Scientist: The surface this antibody Fv covers on 8-oxo-dGTP diphosphatase from Verrucomicrobiota takes in an aromatic, acidic loop, its flanking strands, and neighbouring hydrophobic and basic residues.

The target sequence is: MSSSLPPVDVVCAVIRRGDLILLAKRPPGKRLAGMWEFPGGKVDPGETPDQALHREIMEELGCELTILQAGPAALHEYEWGSIRLFPFLCELKSESSEPCPHEHSELIWVFQKKLSRPDMAPADEPVIRWVATLA

The starting design is: VH: EVQLVESGGGLVKPGGSLKLSCAASGFNIYDYFNSWVRQSPEKRLEWVAEVMPGSDITYYPDTLTGRFTISRDNAKNTLYLEMTSLRSEDTAMYYCASLRLVTQYWGQGTLVTVSA VL: DIVMTQSPSSLAVSVGEKVTMSCRSSQSLYDDIFDRNALAWFQQKPGQSPKMLIYWASERASGVPDRFTGSGSGTDFTLTISSVQAEDLAVYYCKQGKTLSTFGGGTKLEIK

Computed backbone of the complex, before any changes:
Amino acid sequence: MSSSLPPVDVVCAVIRRGDLILLAKRPPGKRLAGMWEFPGGKVDPGETPDQALHREIMEELGCELTILQAGPAALHEYEWGSIRLFPFLCELKSESSEPCPHEHSELIWVFQKKLSRPDMAPADEPVIRWVATLA
Amino acid sequence: EVQLVESGGGLVKPGGSLKLSCAASGFNIYDYFNSWVRQSPEKRLEWVAEVMPGSDITYYPDTLTGRFTISRDNAKNTLYLEMTSLRSEDTAMYYCASLRLVTQYWGQGTLVTVSA
Amino acid sequence: DIVMTQSPSSLAVSVGEKVTMSCRSSQSLYDDIFDRNALAWFQQKPGQSPKMLIYWASERASGVPDRFTGSGSGTDFTLTISSVQAEDLAVYYCKQGKTLSTFGGGTKLEIK
């Protein structure tokens, strides 16, 4: 007997400041360790995606966001399961603390037009393409 | 019918090079995780290279980085492993494997022997 | 790297007997995205390539008989064969999938 699990819903934040986008480096000891990603996490039972985004970003980065725009959801398959990724274009609230890597090994701000990089996590590729369409 | 067929193994001297091929049929390798796994004469299994589905992102154990290169030719539906600076401890049966969710396909292996 | 340790290294049993073998990881294999442990069991019969029996620690792969049961969590995992058959003669390997894959050293099952 075999089974196929449904996709897990995950959110991510494309945090933009001027022409720069925040990337977070995956910590050691996990698959894809050392690759860069848009920060985010799993949607918990009973949460909406936007609620999950605010919770995850506060936990991971200690900062507060204004969500500007929802991007298209994308399915990504891993070896043993799949996720459905909901991206959001965001900016930091004016009173927000600066992002701090509470769970990631490193943070970096990169130019929006330089997001196409070989060291980005594969699940984020559709998000990179979406961001490329933004003004 | 799904099939993975490895080829290119053989006898090679230390310091030499060899390129293994894995021809796939019955499915599109671009959509799968593709790996090379080797098995030593002592029957130890070791993952040696992987390329992610839908991308050219590759991974290697630290001890093999710089010596082994995995690549994929989507038009030929074929996976490759290029091995350089071969050593006697690289002697093994080399399997290719394709994995997507619960689906897993393996070839029958190709033997690489590195000896003087 | 996550080190995978299997025990025993070998064992011999008669057809119909119950077999239990263990696999330990140097780190927890729990995946908080999928709420599952990233542990697989493989069977390699003589002269054949490995075949996945169990994934996510306890899920049987397609076509795997009900006599094969995976269990455990965190760092301790068990493969159980409830009533061994002659065709179960093989080496059994565990593999972690939480980081870049690593295999255990194997448990060789022989039939008396």
């Amino acid at each position: 007997m075999s089974s196929s699990l449904p996709p897990v819903d995950v959110v991510c934040a494309v945090i933009r400041r001027g022409d720069l986008i925040l990337l977070a480096k995956r910590p050691p000891g996990k698959r894809l360790a050392g690759m860069w990603e848009f920060p985010g996490g799993k949607v918990d039972p009973g949460e909406t995606p936007d609620q999950a985004l605010h919770r995850e970003i506060m936990e991971e980065l200690g900062c507060e966001l204004t969500i500007l725009q929802a991007g298209p959801a994308a399915l990504h398959e891993y070896e043993w399961g799949s996720i459905r990724l909901f991206p959001f274009l965001c900016e930091l609230k004016s009173e927000s603390s600066e992002p701090c890597p509470h769970e990631h090994s490193e943070l970096i701000w990169v130019f929006q037009k330089k997001l196409s990089r070989p060291d980005m996590a594969p699940a984020d590729e559709p998000v990179i393409r979406w961001v490329a369409t933004l003004a | 019918e799904v099939q993975l067929v490895e080829s290119g193994g053989g006898l090679v001297k230390p310091g030499g090079s060899l390129k293994l091929s894995c021809a796939a049929s019955g499915f599109n390798i671009y959509d799968y995780f593709n790996s090379w796994v080797r098995q030593s004469p002592e029957k130890r299994l070791e993952w040696v290279a992987e390329v992610m589905p839908g991308s050219d992102i590759t991974y290697y154990p630290d001890t093999l980085t710089g010596r082994f290169t995995i690549s994929r030719d989507n038009a030929k539906n074929t996976l490759y492993l290029e091995m350089t600076s071969l050593r006697s401890e690289d002697t093994a049966m080399y399997y290719c494997a394709s994995l997507r969710l619960v689906t897993q396909y393996w070839g029958q292996g190709t033997l690489v022997t590195v000896s003087a | 790297d996550i080190v995978m340790t299997q025990s025993p290294s070998s064992l011999a049993v008669s057809v119909g007997e119950k077999v239990t073998m263990s696999c330990r990881s140097s780190q927890s294999l729990y995946d908080d995205i999928f709420d599952r442990n990233a542990l697989a069991w493989f069977q390699q019969k003589p002269g054949q390539s490995p075949k996945m029996l169990i994934y996510w620690a306890s899920e049987r792969a397609s076509g795997v008989p009900d006599r094969f049961t995976g269990s455990g969590s965190g760092t301790d995992f068990t493969l159980t064969i409830s009533s061994v058959q002659a065709e179960d003669l093989a080496v059994y390997y565990c593999k972690q999938g939480k980081t870049l894959s690593t295999f255990g050293g194997g448990t060789k099952l022989e039939i008396k």

How should I read the comparisons?

Colleague: Structures and outcomes alike come from computational prediction, and none is measured. H: and L: mark the binder's heavy and light chains, and unprefixed residues belong to the target. Numbering is sequential along each chain.

Scientist: The first design carries L:p.Ala61Ser, in CDR-L2, where the alanine has no lasting contact with the target. How does predicted affinity change?

Colleague: Predicted affinity holds about steady, so the starting design stays. The serine makes no lasting contact either. Elsewhere, Arg31 trades its salt bridge with H:Glu50 for one with L:Asp31.

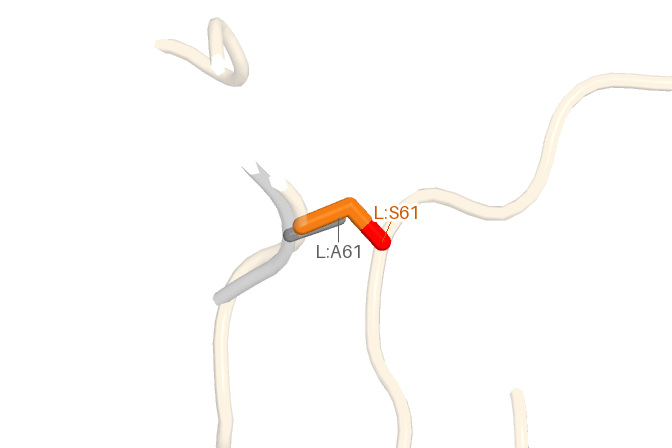
L:p.Ala61Ser is shown with the old side chain gray and the new one orange; target residues, otherwise blue, are too distant to appear. Throughout, dashed lines are the polar contacts of just the one model drawn; the text follows the consensus of the predictions, so the two can differ.

Scientist: L:p.Trp56Gln replaces a CDR-L2 tryptophan that lies against Trp80 and hydrogen-bonds to its backbone. Is weaker binding predicted?

Colleague: Yes, weaker binding is predicted, and the mutation is dropped. The binder has no reliable placement, so new contacts cannot be read. Glutamine can still donate a hydrogen bond, which suggests that the broad ring is what is missed.

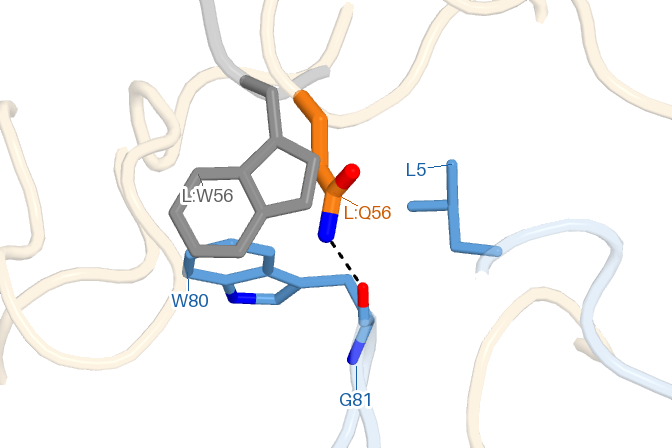
L:p.Trp56Gln is shown with Leu5, Trp80 and Gly81.

Scientist: L:p.Phe34Leu changes a CDR-L1 ring nestled among Val8, Tyr78, Gly81, Ser82 and Ile83. Is that beneficial, detrimental or neutral?

Colleague: Detrimental, by the prediction, so phenylalanine stays. The modelled complex is uncertain. Leucine is hydrophobic too, but probably lacks the size and flat shape to fill this patch.

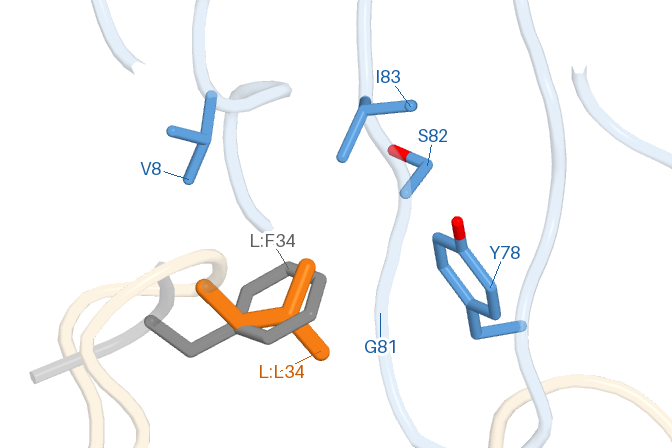
L:p.Phe34Leu is shown with Val8, Tyr78, Gly81, Ser82 and Ile83.

Scientist: One design combines H:p.Tyr59His, L:p.Ala38Glu and L:p.Arg60His. The CDR-H2 tyrosine rests on Leu32, the CDR-L1 alanine grazes Trp80, and the CDR-L2 arginine has no regular target partner. Does binding go up, down or stay flat?

Colleague: Predicted binding goes far down, with no trustworthy arrangement of the complex, and none of the three is kept. A charge beside Trp80 or poorer packing on Leu32 could be responsible, but the effects cannot be separated.

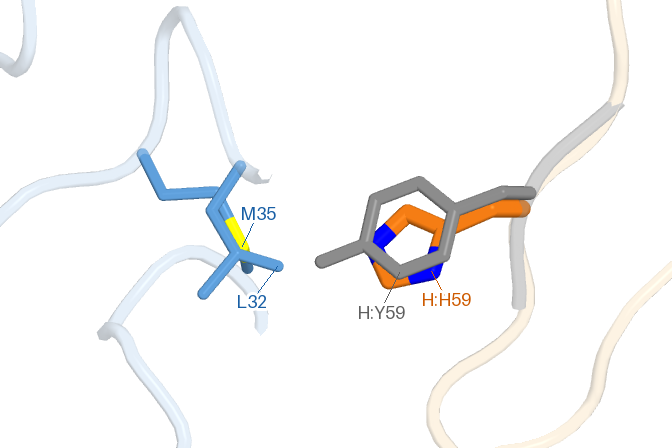
H:p.Tyr59His is shown with Leu32 and Met35, with the variant laid onto the earlier design's pose.

Scientist: L:p.Gly97Ala adds a methyl group in CDR-L3, where glycine only brushes Arg31. What happens to the bound state?

Colleague: It is predicted to be stabilised, and this becomes the best design so far. The alanine packs against Trp80, although the salt bridge between H:Glu50 and Arg31 is lost. The methyl plausibly fills a small gap beside the ring and may also stiffen the binder's loop.

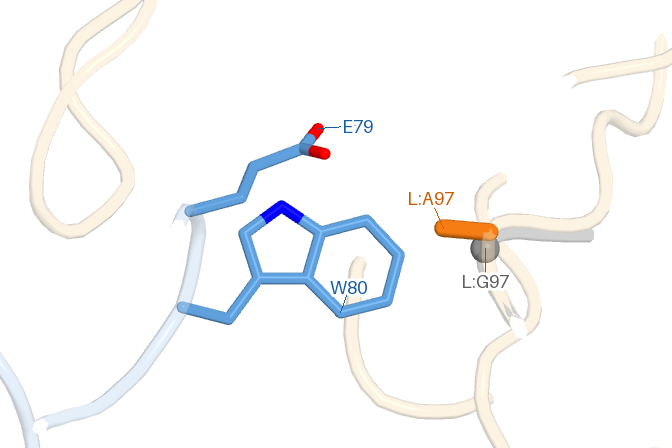
L:p.Gly97Ala is shown with Glu79 and Trp80.

Scientist: On that background, H:p.Phe33Val shrinks a CDR-H1 residue lying against Tyr78 and Glu79. What does predicted affinity do?

Colleague: It stays roughly level, and the mutation is not carried forward. Valine keeps no consistent contact, so the ring's packing here seems to contribute little.

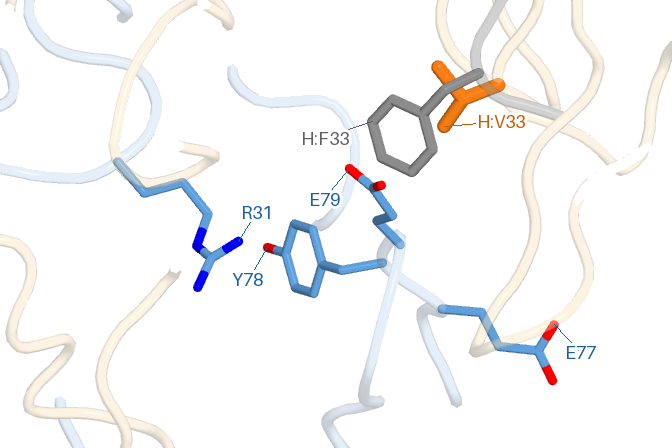
H:p.Phe33Val is shown with Arg31, Glu77, Tyr78 and Glu79.

Scientist: L:p.Phe34Ser replaces the CDR-L1 ring that touches Val8, Tyr78 and Gly81 through Ile83. Would you expect it to bind less well than the best design so far?

Colleague: Yes, much weaker binding is predicted, and the serine is discarded. No dependable pose emerges. Serine gives up both bulk and hydrophobicity, and together with the leucine result this suggests that the patch needs a large nonpolar surface.

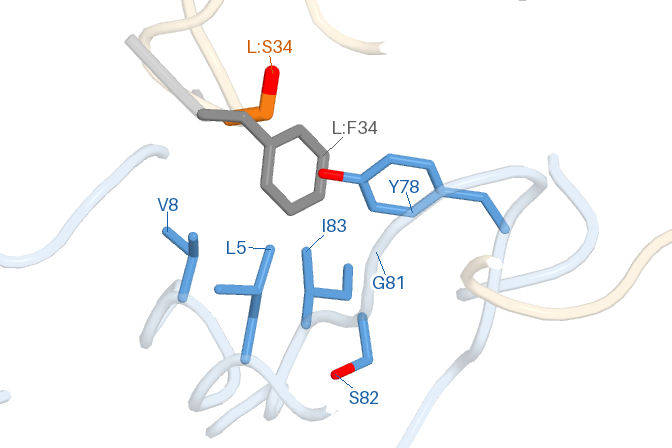
L:p.Phe34Ser is shown with Leu5, Val8, Tyr78, Gly81, Ser82 and Ile83.

Scientist: L:p.Ala38Phe enlarges the CDR-L1 alanine that just reaches Trp80. Which label fits: beneficial, detrimental or neutral?

Colleague: Detrimental in the prediction, so alanine remains. The new ring does pack against Trp80, and L:Trp56 gains contact with Leu5. However, L:Tyr55 loses its contact with Trp80, and H:Glu50 sits near the similarly charged Glu79. The added bulk may displace existing packing around a crowded residue.

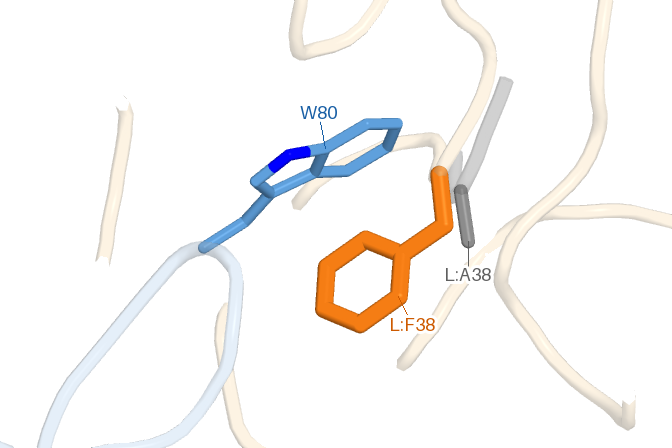
L:p.Ala38Phe is shown with Trp80.

Scientist: L:p.Ser62Arg puts a charge in CDR-L2, where serine has no stable target contact. Up, down or flat?

Colleague: Predicted binding is essentially flat, and the best design so far is unchanged. Arginine finds no stable partner, which probably explains the result. H:Leu101 loses its packing against Glu77 at no evident cost.

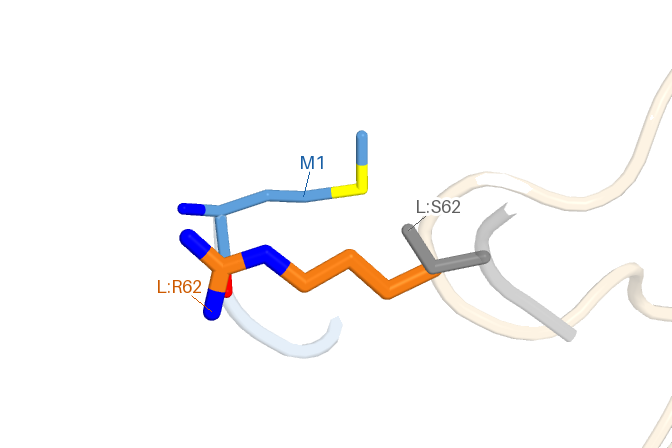
L:p.Ser62Arg is shown with Met1.

Scientist: H:p.Met52Tyr changes a CDR-H2 methionine that at this stage rests on Pro122. How would you characterise the impact on the bound state?

Colleague: The modelled bound state is stabilised, and the mutation joins L:p.Gly97Ala. Tyrosine keeps the Pro122 contact, packs against Leu32 and hydrogen-bonds to Arg31. A ring with a polar tip probably suits this mixture of hydrophobic and charged neighbours.

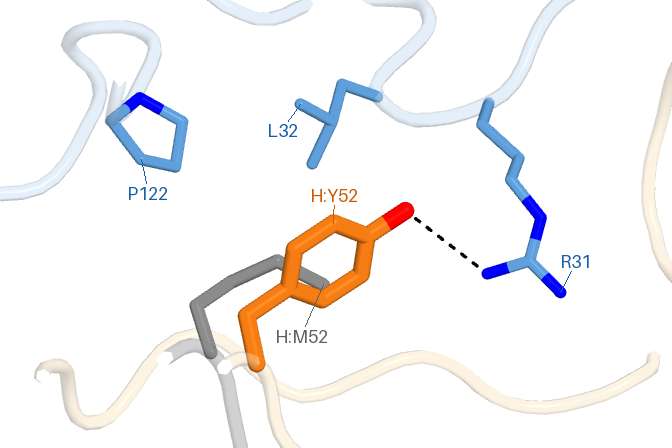
H:p.Met52Tyr is shown with Arg31, Leu32 and Pro122.

Scientist: H:p.Leu101Tyr alters CDR-H3, where leucine touches Glu77 and Gly81 and shares a backbone-to-backbone hydrogen bond with Glu79. How does predicted affinity respond?

Colleague: Predicted affinity falls, so leucine stays. Tyrosine retains the backbone bond and the Glu77 packing, adds a hydrogen bond to Glu77 and reaches Met1, but loses Gly81. The close fit against the target's loop may matter more than the added contacts.

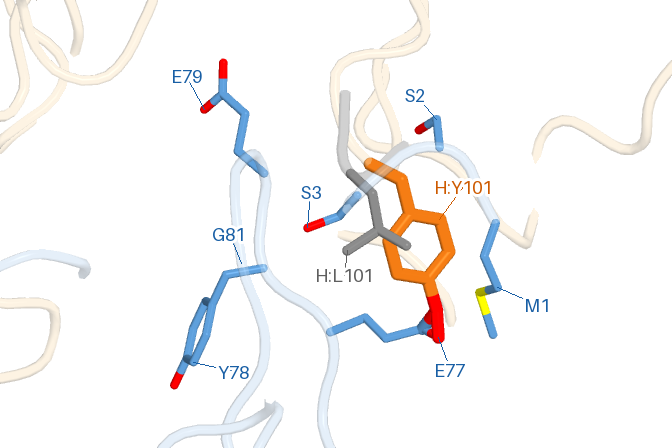
H:p.Leu101Tyr is shown with target residues including Met1, Glu77, Glu79 and Gly81.

Scientist: Also in CDR-H3, H:p.Leu99Phe replaces a leucine that now only skims Glu79. Is poorer binding expected?

Colleague: No, comparable binding is expected, and the mutation is left behind. Phenylalanine makes no persistent target contact, so its extra surface apparently goes unused.

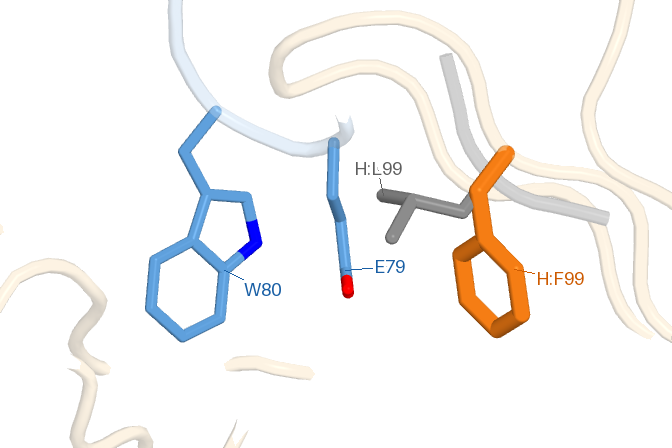
H:p.Leu99Phe is shown with Glu79 and Trp80.

Scientist: H:p.Pro53Arg replaces a CDR-H2 proline with no consistent target contact. Is it beneficial, detrimental or neutral?

Colleague: Beneficial, as predicted here, and it is carried forward. Arginine forms a salt bridge with Glu77. Elsewhere, H:Tyr52 gains a hydrogen bond to His76 and L:Tyr55 gains one to the Ser3 backbone, while L:Asp35 loses its salt bridge with Lys42. Pairing with the acidic strand residue is the likely gain, though removing proline may also let the binder's loop adjust.

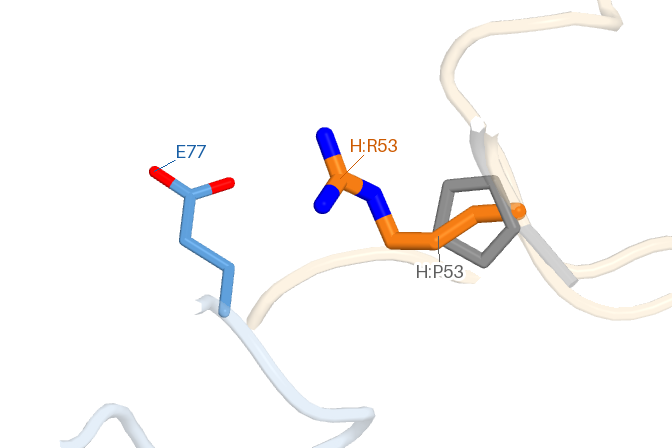
H:p.Pro53Arg is shown with Glu77.

Scientist: H:p.Phe33Tyr adds a hydroxyl to the CDR-H1 ring that sits against Tyr78 and Glu79. Is binding up, down or flat?

Colleague: Down, in the prediction, and phenylalanine is retained. Tyrosine keeps Tyr78 and hydrogen-bonds to the Glu77 backbone, but no longer packs against Glu79. The hydrogen bonds to His76 and Ser3 disappear, while the Lys42 salt bridge returns. Since valine is tolerated here in an earlier design, lost packing alone is an unlikely cause; accommodating the hydroxyl may shift the interface.

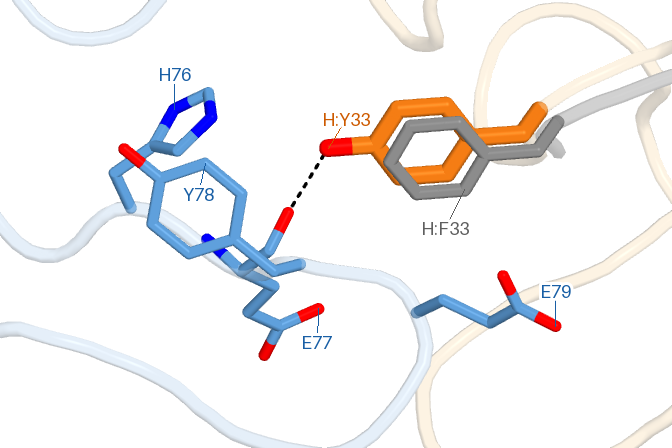
H:p.Phe33Tyr is shown with His76, Glu77, Tyr78 and Glu79.

Scientist: Another design combines H:p.Ser55Thr, H:p.Val102Ala and L:p.Glu59Leu. The CDR-H2 serine and CDR-L2 glutamate have no regular target partners, while the CDR-H3 valine touches Ser3 and shares a backbone-to-backbone hydrogen bond with Glu79. How does the bound state fare?

Colleague: It is predicted to be stabilised, and all three are kept. H:Thr55 packs against Pro122 and L:Leu59 against Leu5, while H:Ala102 only grazes Glu79. H:Arg53 adds packing against Glu77. On the other hand, H:Glu50 comes near the like charge of Glu79, L:Lys95 loses its salt bridge to that residue, and L:Tyr55 loses its bond to Ser3. The new nonpolar contacts may outweigh these costs, but no single mutation can be credited.

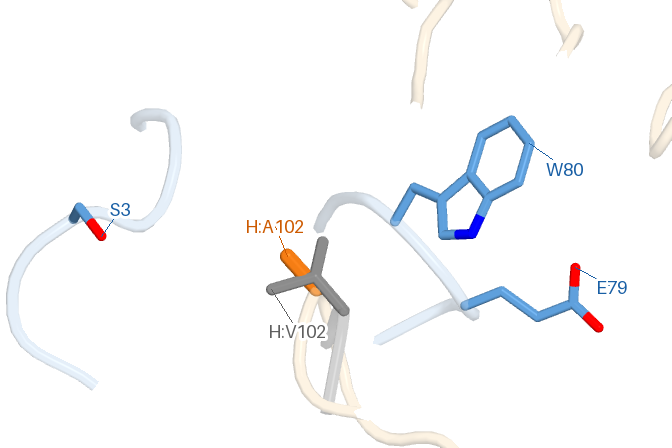
H:p.Val102Ala is shown with Ser3, Glu79 and Trp80.

Scientist: Which design is best overall?

Colleague: That one, which carries L:p.Gly97Ala, H:p.Met52Tyr, H:p.Pro53Arg, H:p.Ser55Thr, H:p.Val102Ala and L:p.Glu59Leu. Its predicted binding is far better than the starting design's, and its interface is modelled with confidence.

Its sequence is: VH: EVQLVESGGGLVKPGGSLKLSCAASGFNIYDYFNSWVRQSPEKRLEWVAEVYRGTDITYYPDTLTGRFTISRDNAKNTLYLEMTSLRSEDTAMYYCASLRLATQYWGQGTLVTVSA VL: DIVMTQSPSSLAVSVGEKVTMSCRSSQSLYDDIFDRNALAWFQQKPGQSPKMLIYWASLRASGVPDRFTGSGSGTDFTLTISSVQAEDLAVYYCKQAKTLSTFGGGTKLEIK

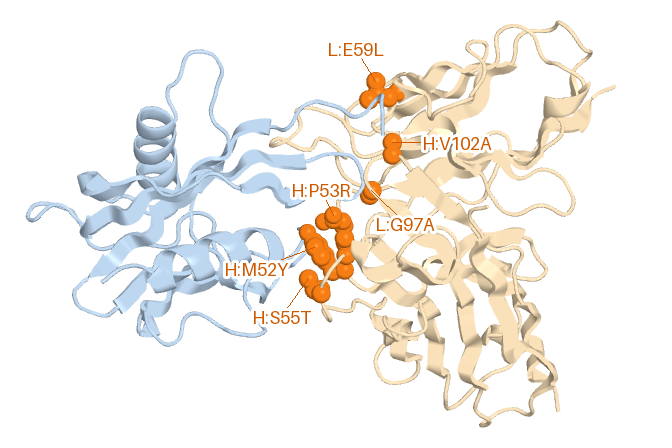
The whole final complex is shown with the target pale blue, the binder pale orange and the side chains that differ from the start as orange spheres.

Scientist: What does this target want from a binder?

Colleague: The predictions favor a close fit around the stretch from Glu77 to Ile83. That means large aromatics at L:Phe34, against the Val8 and Tyr78 patch, and at L:Trp56, against Trp80. Beside Trp80 they favor small side chains at L:Ala97 and L:Ala38, while H:Leu101 fits against Gly81 and pairs with the Glu79 backbone. In CDR-H2 they favor a polar-tipped ring at H:Tyr52, between Leu32 and Pro122, and a positive charge at H:Arg53, facing Glu77. H:Thr55, H:Ala102 and L:Leu59 are supported only as a group.

The predictions argue against shrinking L:Phe34 or L:Trp56, putting a ring at L:Ala38, or placing tyrosine at H:Phe33 or H:Leu101, where a new hydrogen bond comes with other contacts lost. Mutations that still fail to reach the target bring no predicted gain.